# Designing a nanobody against a fungal cupin domain

Our target is a cupin type-2 domain-containing protein from leotiomyceta, possibly just one domain of it: MSSGPPPPPNRYITTNSLLGKSTFSSLPPSLVEEADLGGAVQRLVYSSLSSPSLTKSADLEGYKSLLPKPTEYNLVRPDGGPNVWYLDVPPSSSSPMHRTVSIDFVVVVQGQIELELDEGEKRVVKAGDVVVQRSTMHAWHNRSESEWARIVTVIMQCQEVELENGRKLGLEFVG

Our starting binder is this nanobody: DVQLVESGGGLVQPGGSLRLSCAASESISSFNFSAWYRQGPGEQRELVAVILAGGEIYYADSVKGRFTISRDNAKNMVYLLMSNLRPEDTAVYYCNRGWNGPWGQGTQVTVSS

Predicted starting complex, target first:
């Protein structure tokens, strides 16, 4: 039986008290704000600079400042730090074929998803599998007619790949 | 739950201009991806332009230099300014906010002398 999207994940954030004891932060809340991506559900779980300062919760305050204005932050941070995204992909759905200027670490949490590259090679990526995506043209397909897939992605900006002829591989979409 | 309504299409001569609008019924804060697509007679739907939440923009080669995508978050609007139109730009134009989302009725653009 096809069900609705997977339950929202809980996010747990740890922190250090003023006395140096480990505890859980109560803010932001454990539920992550959702964004609609044409039927898919997208969540920015965390966002951080490369080599962030954790002193006085500087990283956490930086992340919390993004939450009121999701339309002002990038899918890929321009400073090279990580964005951690959750994506819930409905049955029988596909992303556009596209490239981002990033190195992405993608883990399938639930279900499975087909990864297609622009010359037609395909791999079925199952729960527990990992993809290291090195700024390649790709499309994601959930080929299940009934089951949602959930993936988590850590996305970090890279330098554009430059070909021998000097062409640089930048942001690109094919419809 | 978000409703997208395209407008601004019409009949125009080659070399002319049109501005398409995409109105959203809800807060722009749910829009991490905004795109214009088009579908010509007997053609597959093709992506024309993308603007990402952070302001990054992509254009298909066939429209680069002639079309401009933009958005106004305060008005929950996405626009496509089309200049120097050609007969091959004739299509129904759709806006979309991501993956395999629902499509609206679109707005017809016809370029004919």
């Amino acid at each position: 039986m096809s069900s609705g999207p997977p339950p929202p994940p809980n996010r747990y954030i740890t922190t250090n008290s003023l006395l140096g004891k480990s505890t859980f932060s109560s803010l932001p809340p454990s539920l992550v704000e959702e964004a609609d991506l044409g039927g898919a559900v997208q969540r920015l779980v965390y966002s951080s600079l490369s080599s962030p300062s954790l002193t006085k919760s500087a990283d956490l305050e930086g992340y919390k400042s993004l939450l009121p204005k999701p339309t002002e932050y990038n899918l890929v941070r321009p400073d090279g730090g990580p964005n951690v995204w959750y994506l819930d992909v409905p049955p029988s759905s596909s992303s556009p074929m596209h490239r981002t200027v990033s190195i992405d670490f993608v883990v399938v949490v639930q279900g499975q998803i087909e990864l297609e590259l622009d010359e037609g090679e395909k791999r079925v990526v199952k729960a527990g599998d990992v993809v290291v995506q090195r700024s390649t043209m790709h499309a994601w397909h959930n080929r299940s007619e009934s089951e949602w897939a959930r993936i988590v992605t850590v996305i970090m900006q890279c330098q554009e790949v430059e070909l021998e002829n000097g062409r640089k591989l930048g942001l690109e979409f094919v419809g | 739950d978000v409703q997208l309504v395209e407008s601004g299409g019409g009949l125009v001569q080659p070399g002319g201009s049109l501005r398409l609008s995409c109105a959203a019924s809800e807060s722009i804060s749910s829009f991490n991806f905004s795109a214009w697509y088009r579908q010509g007679p007997g053609e597959q739907r093709e992506l024309v332009a993308v603007i990402l939440a952070g302001g990054e923009i992509y254009y298909a080669d066939s429209v680069k230099g002639r079309f401009t995508i933009s958005r106004d978050n305060a008005k929950n609007m996405v626009y496509l300014l089309m200049s120097n139109l050609r007969p091959e730009d004739t299509a129904v134009y759709y806006c979309n906010r991501g993956w395999n989302g629902p499509w609206g009725q679109g707005t017809q653009v016809t370029v004919s002398s």

Let's look at the site. The nanobody's CDR1 meets target Q42 and F173. CDR2 reaches from T71, in a target helix, to the target's L171–F173 loop, while CDR3 lies against strand residue L37 and the S92–S95 stretch. Numbering runs sequentially along each chain and follows no antibody scheme.

All the structures and binding effects here are computed, and none is measured. We compare each variant with the reference, the best design so far, and carry its mutations forward only if it ranks better.

## Variant 1

We begin with binder mutations S30→R, F33→R and N100→G. S30 grazes target A35 and D36, F33 rests on F173, and N100 touches S93 and hydrogen-bonds to the S92 backbone.

The variant ranks worse. R30 reaches target T71 and R33 finds P96, but G100 only brushes S94. The new contacts may not repay those given up.

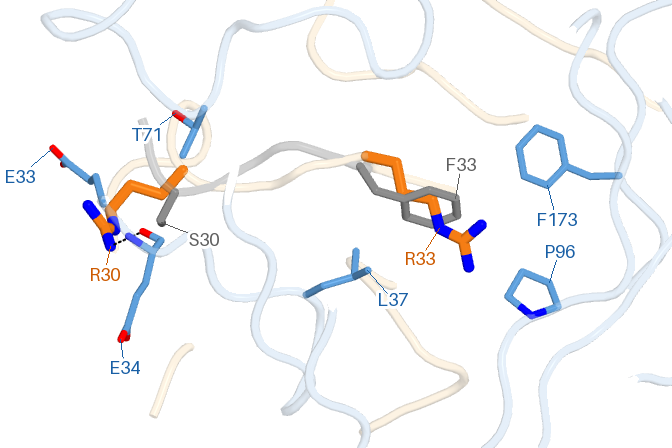
S30→R and F33→R near target T71, P96 and F173, with old side chains gray, new ones orange and target residues blue. The close-ups each come from a single predicted structure, whose polar contacts are dashed; only those that persist from model to model count as bonds in the text.

## Variant 2

Next come S30→K, F33→V, V50→I and Y58→F. S30 is peripheral, while the others all touch target F173, with Y58 also hydrogen-bonding to its backbone.

The modelled interface deteriorates. K30 pairs backbones with target D36, V33 meets L37, and I50 stays on F173. F58 keeps the packing but lacks the hydrogen bond, one possible cost among several changes.

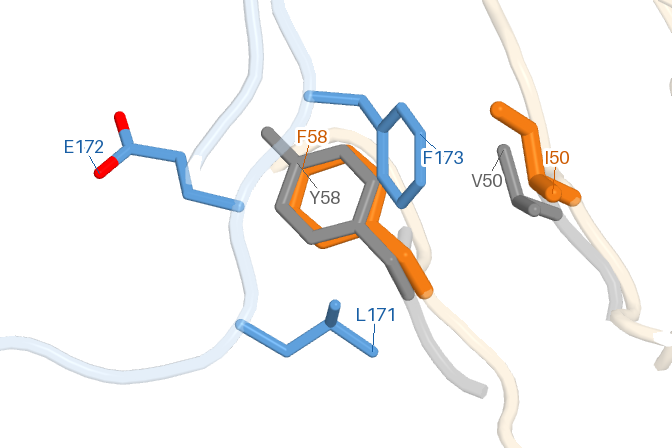
Y58→F and V50→I beside target L171, E172 and F173.

## Variant 3

Now take F33→L, G54→R, R97→Q and G98→E. F33 contacts target F173, G54 skims the T71 region, and R97 and G98 lie lightly against L37 and G38.

This ranks far worse, with no reliable binding pose. Removing a positive charge and adding a negative one near target D36 could be unfavorable, but we have no contacts to check.

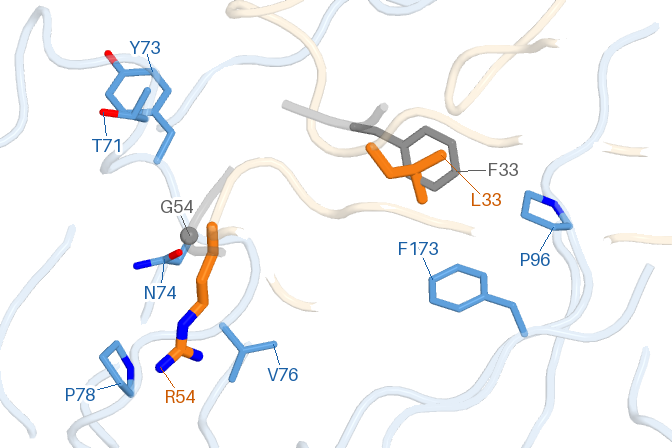
G54→R and F33→L with target T71, Y73, N74 and F173.

## Variant 4

Here we have V50→T, Y58→R and G101→Y. V50 and Y58 share target F173, and G101 just reaches G38.

The modelled interface deteriorates sharply, and the nanobody cannot be placed with confidence. Plausibly, polar and charged side chains make poor partners for the hydrophobic patch at target L171 and F173.

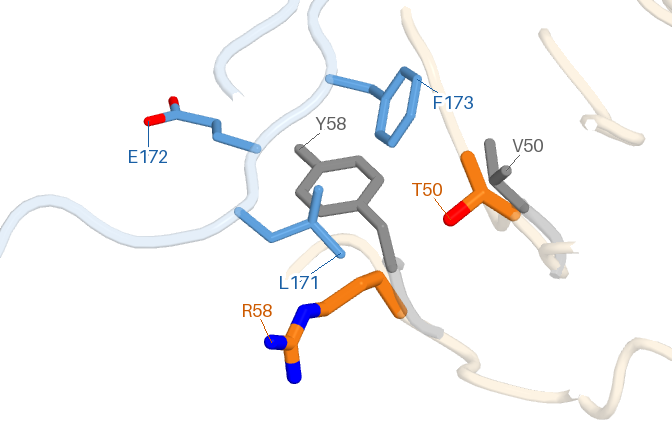
Y58→R and V50→T with target L171, E172 and F173.

## Variant 5

Consider N32→Y, L52→F and G101→N. N32 hydrogen-bonds to target Q42, L52 leans on L171, and G101 grazes G38.

The combination ranks worse. Y32 bonds to the backbones of target D36 and L75 and packs against L37, Q42 and L75, while N101 stays marginal. F52 takes up target F173 as binder F33 loses it, so the rings may be competing.

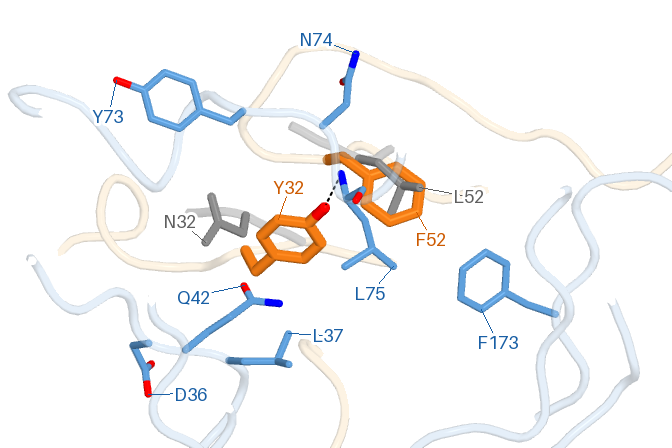
N32→Y and L52→F among target D36, Q42, L75 and F173.

## Variant 6

The mutations are S30→R, N32→L, Y58→W and G98→L. S30 and G98 hardly engage the target, N32 bonds to Q42, and Y58 covers L171–F173.

This ranks better and becomes the reference. R30 pairs backbones with target D36, and L32 nestles among A35, L37, Q42, Y73 and W85. W58 covers the same loop as before, and L98 reaches target P96 and F173. Added hydrophobic packing probably helps, though we cannot credit any single mutation.

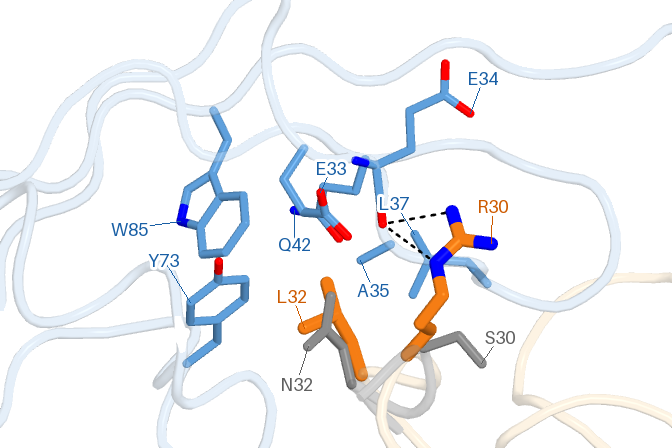
N32→L and S30→R near target E33, A35, L37, Q42 and W85.

## Variant 7

From that reference we try F31→L, F33→N and W58→I. These aromatic residues lie against target D36, L37 and L171–F173, respectively.

The modelled interface deteriorates. N33 still touches target L37, but L31 has no lasting contact, I58 misses E172, and binder L32 loses A35 and L37. The smaller side chains seem to fill this surface less well.

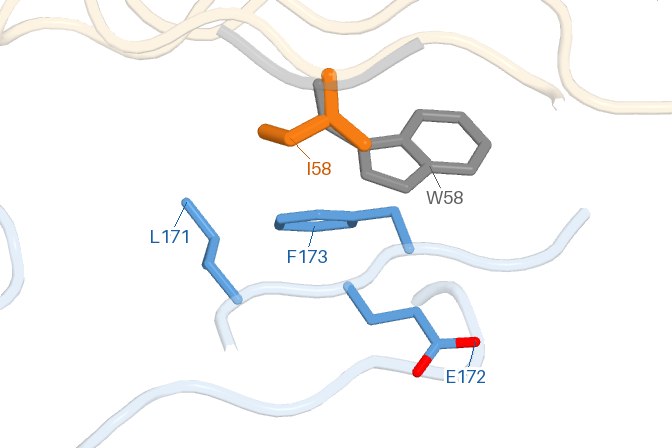
W58→I against target L171, E172 and F173.

## Variant 8

We turn to S29→F, R97→H, L98→V and G101→L. S29 touches target T71, R97 forms a salt bridge with D36, L98 meets P96 and F173, and G101 skims G38.

The result ranks worse. V98 settles on target L37 and L101 on G38, but F29 and H97 disengage. Target D36 loses both the salt bridge and its backbone bond to binder R30, a likely cost.

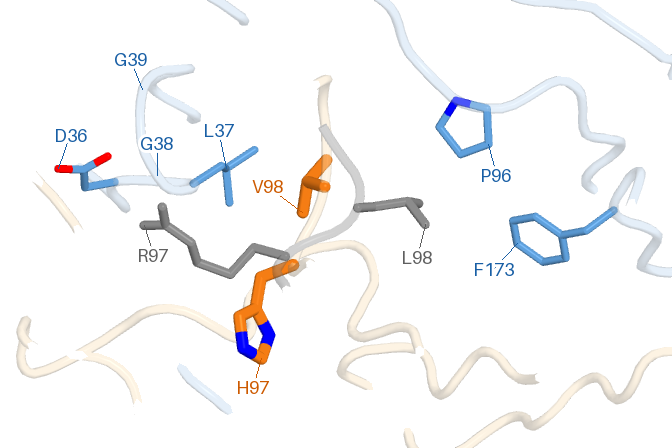
L98→V and R97→H near target D36, L37, P96 and F173.

## Variant 9

What about F33→R, W99→N and N100→G? F33 touches target L37. W99 pairs backbones with L37 and packs broadly, including against L87 and V89, while N100 bonds to the S92 backbone.

The modelled interface improves, and all three are kept. R33 spans target L37 and P96, N99 touches only G38, and G100 lets go. Elsewhere, binder G54 gains a backbone bond to target T71, L32 gains D36, and L52 gains L171. Perhaps shedding the tryptophan lets the other loops seat better.

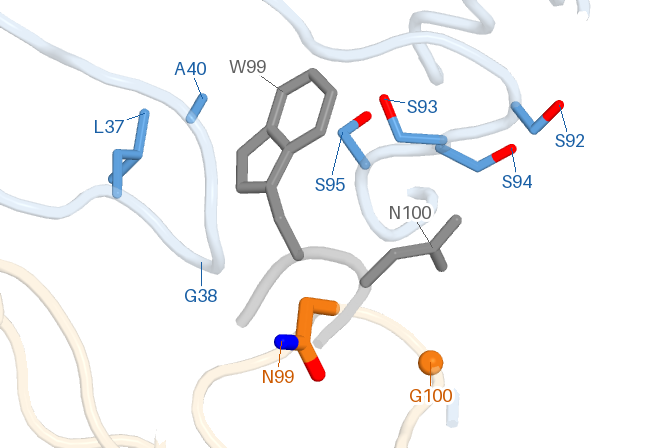
W99→N and N100→G beside target L37, G38 and S92–S95.

## Variant 10

Next are S29→H, E56→R and N99→Q. S29 brushes target P70 and T71, E56 lies on L171, and N99 on G38.

This variant ranks far worse and yields no trustworthy pose. Every side chain grows and one reverses its charge, but without contacts the cause stays open.

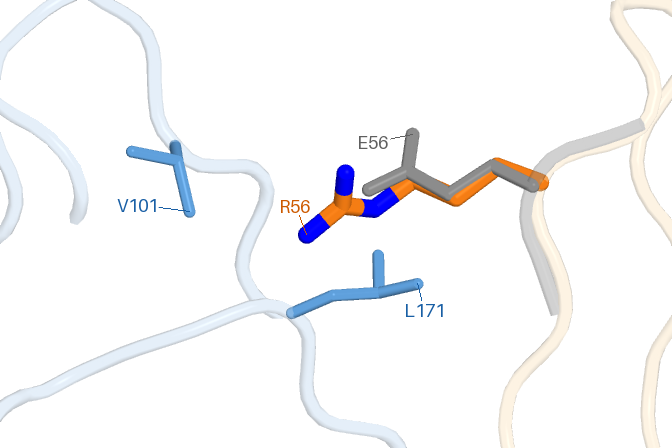
E56→R near target V101 and L171, with the variant laid onto the reference's pose.

## Variant 11

Now we make R30→S, L32→Y and L98→V. R30 and L32 both bond to the target D36 backbone, L32 sits among L37, Q42, L75 and W85, and L98 meets P96 and F173.

The modelled interface deteriorates greatly, leaving no dependable pose. Tyrosine may fit poorly where leucine sat, while the shorter residues may withdraw support.

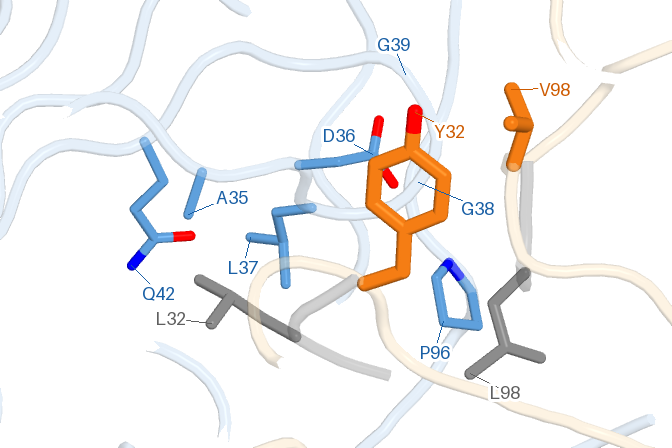
L32→Y and L98→V near target D36, Q42 and P96, overlaid on the reference's pose.

## Variant 12

This set is F31→I, R33→I, A53→S and N99→G. F31 contacts target D36, R33 spans L37 and P96, A53 touches T71, and N99 touches G38.

It ranks worse, although S53 adds a hydrogen bond to the target Y73 backbone. I31 makes only glancing contact, I33 misses P96, and G99 disengages. Lost packing may outweigh the new bond.

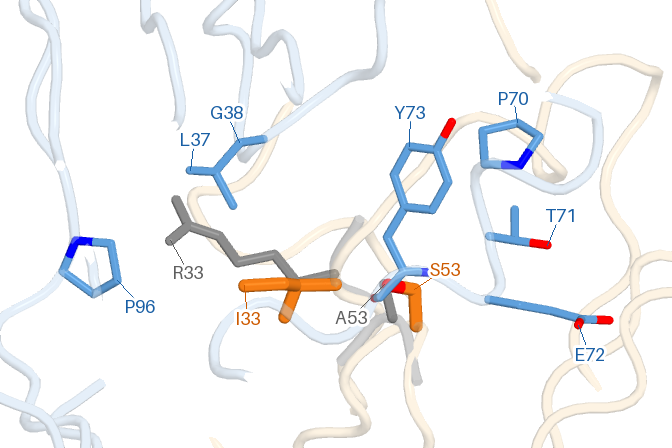
A53→S and R33→I with target L37, T71, Y73 and P96.

## Variant 13

Within CDR1, we try S29→A, F31→I and S34→L. S29 grazes target P70 and T71, F31 rests on D36, and S34 has no consistent target contact.

The variant ranks better and is our new reference. The new side chains scarcely touch the target, so their contacts don't explain it. Binder L98 loses F173, but R30 gains a salt bridge to target E33, a bond to the E34 backbone and packing on P70. The benefit may be indirect, through the loop's shape.

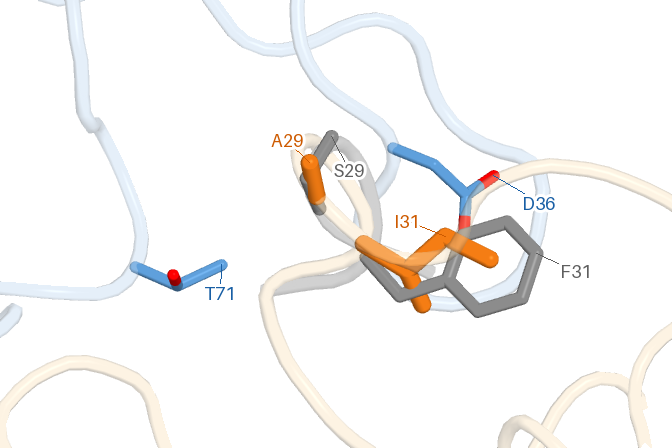
S29→A and F31→I near target D36 and T71.

## Variant 14

Take I31→L, L32→I, L52→M and G54→V. I31 skims target D36, L32 sits between that strand and P70–L75, and L52 touches L75 and L171. G54 pairs backbones with target T71 and Y73.

The ranking is essentially unchanged, so the reference stays. L31 and I32 contact target D36, M52 keeps L75, and V54 meets E72 and bonds to N74. Gains may offset losses, which include binder R30's salt bridge.

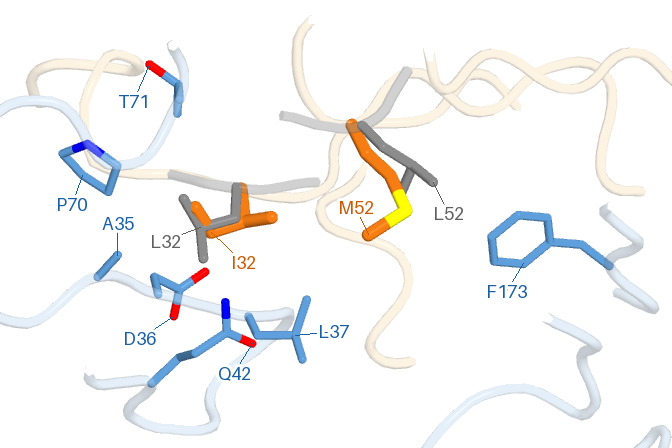
L32→I and L52→M with target A35, D36, P70 and F173.

## Variant 15

Here G54→V comes with I31→F and R33→K. G54 bonds to target T71 and Y73, I31 brushes D36, and R33 spans L37 and P96.

The modelled interface deteriorates severely. F31 packs against target D36, but K33 misses P96 and V54 makes only faint contact. Binder R30 also loses target E33, E34 and P70. Since V54 appeared in an even-ranking variant, the combination may be what matters.

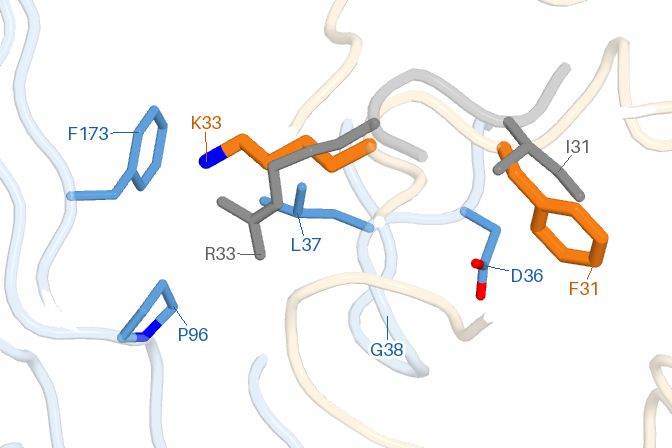
R33→K and I31→F near target D36, L37 and P96.

## Variant 16

We move to L32→Y, L52→E and G54→H. L32 packs between target D36 and L75, L52 covers L75 and L171, and G54 bonds to T71 and Y73.

This ranks worse, even though Y32 and H54 both hydrogen-bond to target backbone. E52 hardly reaches L171, and binder R33 loses P96. A carboxylate probably suits that hydrophobic spot less well than leucine.

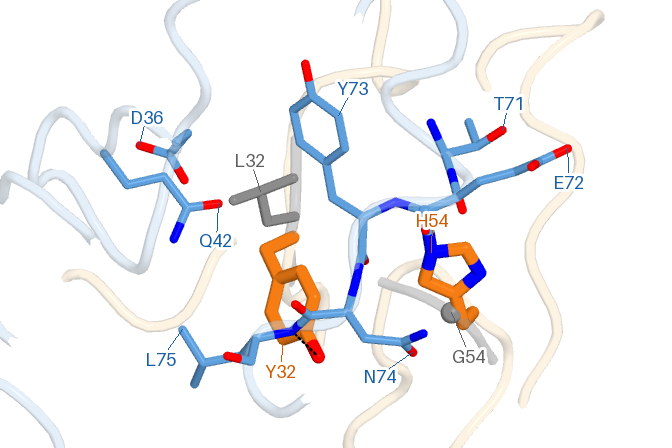
L32→Y and G54→H beside target D36 and T71–L75.

## Variant 17

Now L32→Y joins R33→Q and V50→T. L32's target partners include A35, P70 and T71, R33 covers L37 and P96, and V50 touches F173.

The modelled interface deteriorates. Y32 bonds to the target Y73 and L75 backbones but leaves A35, P70 and T71. Q33 shifts to F173, where T50 remains. Extra hydrogen bonds apparently fail to make up for the displaced packing.

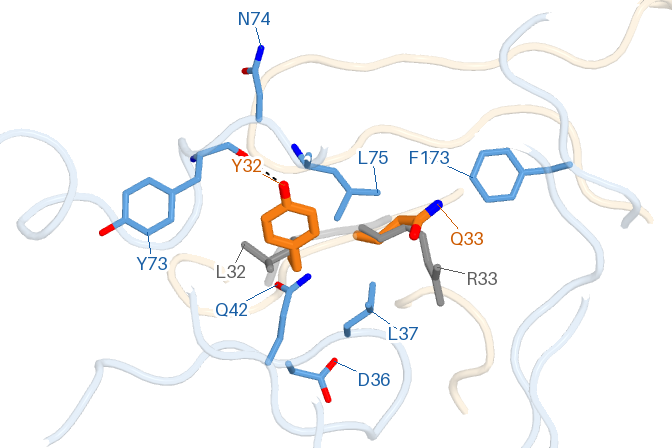
L32→Y and R33→Q with target L37, Y73, L75 and F173.

## Variant 18

Consider L32→R, A53→T and W58→M. L32 lies between the target's D36 strand and P70–L75, A53 touches T71 and L75, and W58 covers L171–F173.

The variant ranks far worse. R32 hydrogen-bonds to target Q42 and nearby backbone, but T53 keeps only T71 and M58 only F173. Partly burying a charge and losing the broad aromatic surface are both plausible costs.

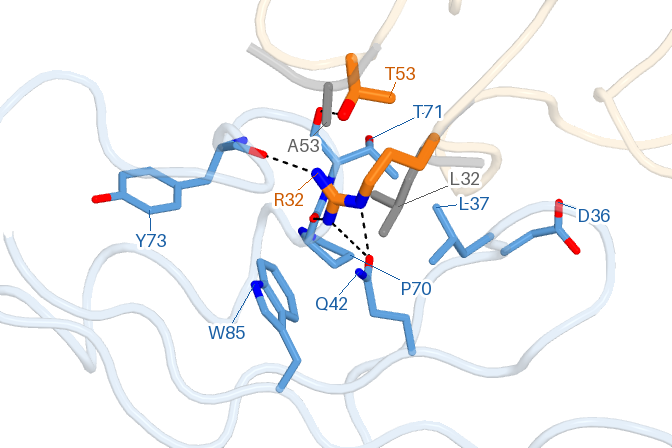
L32→R and A53→T among target Q42, P70, T71 and Y73.

## What this target wants

The best design is variant 13, which also carries the mutations of variants 6 and 9. It ranks far better than the start, and its interface is predicted with confidence.

Its sequence is: DVQLVESGGGLVQPGGSLRLSCAASESIARILRLAWYRQGPGEQRELVAVILAGGEIWYADSVKGRFTISRDNAKNMVYLLMSNLRPEDTAVYYCNRLNGGPWGQGTQVTVSS

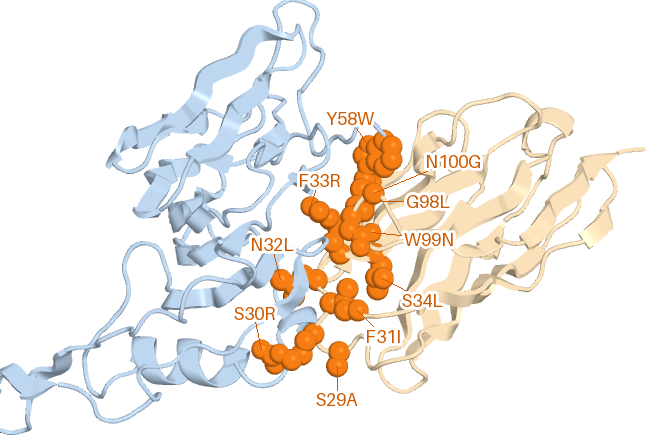
The whole final complex, with the target pale blue, the binder pale orange and side chains that differ from the start as orange spheres.

Because mutations always came in groups, our lessons are inferences. The predictions favor a CDR1 that pairs with the backbone of target D36. They favor arginine at binder position 30 for target E33, a medium-sized aliphatic residue such as leucine at 32, and arginine at 33 to span target L37 and P96. A29, I31 and L34 may support this loop indirectly.

In CDR2, they favor hydrophobic V50 and L52 and a large aromatic at 58, facing target L171 and F173 alongside framework L47. Small residues at 53 and 54 fit near target T71. In CDR3, they favor R97 opposite target D36 and L98 against P96, while position 99 can do without tryptophan.

The predictions disfavor combinations that put tyrosine or arginine at binder position 32, polar residues at 50 or 52, or a nonaromatic residue at 58, and those that remove R97. Several variants gain hydrogen bonds and still rank worse, so be wary of any new bond that comes at the expense of packing.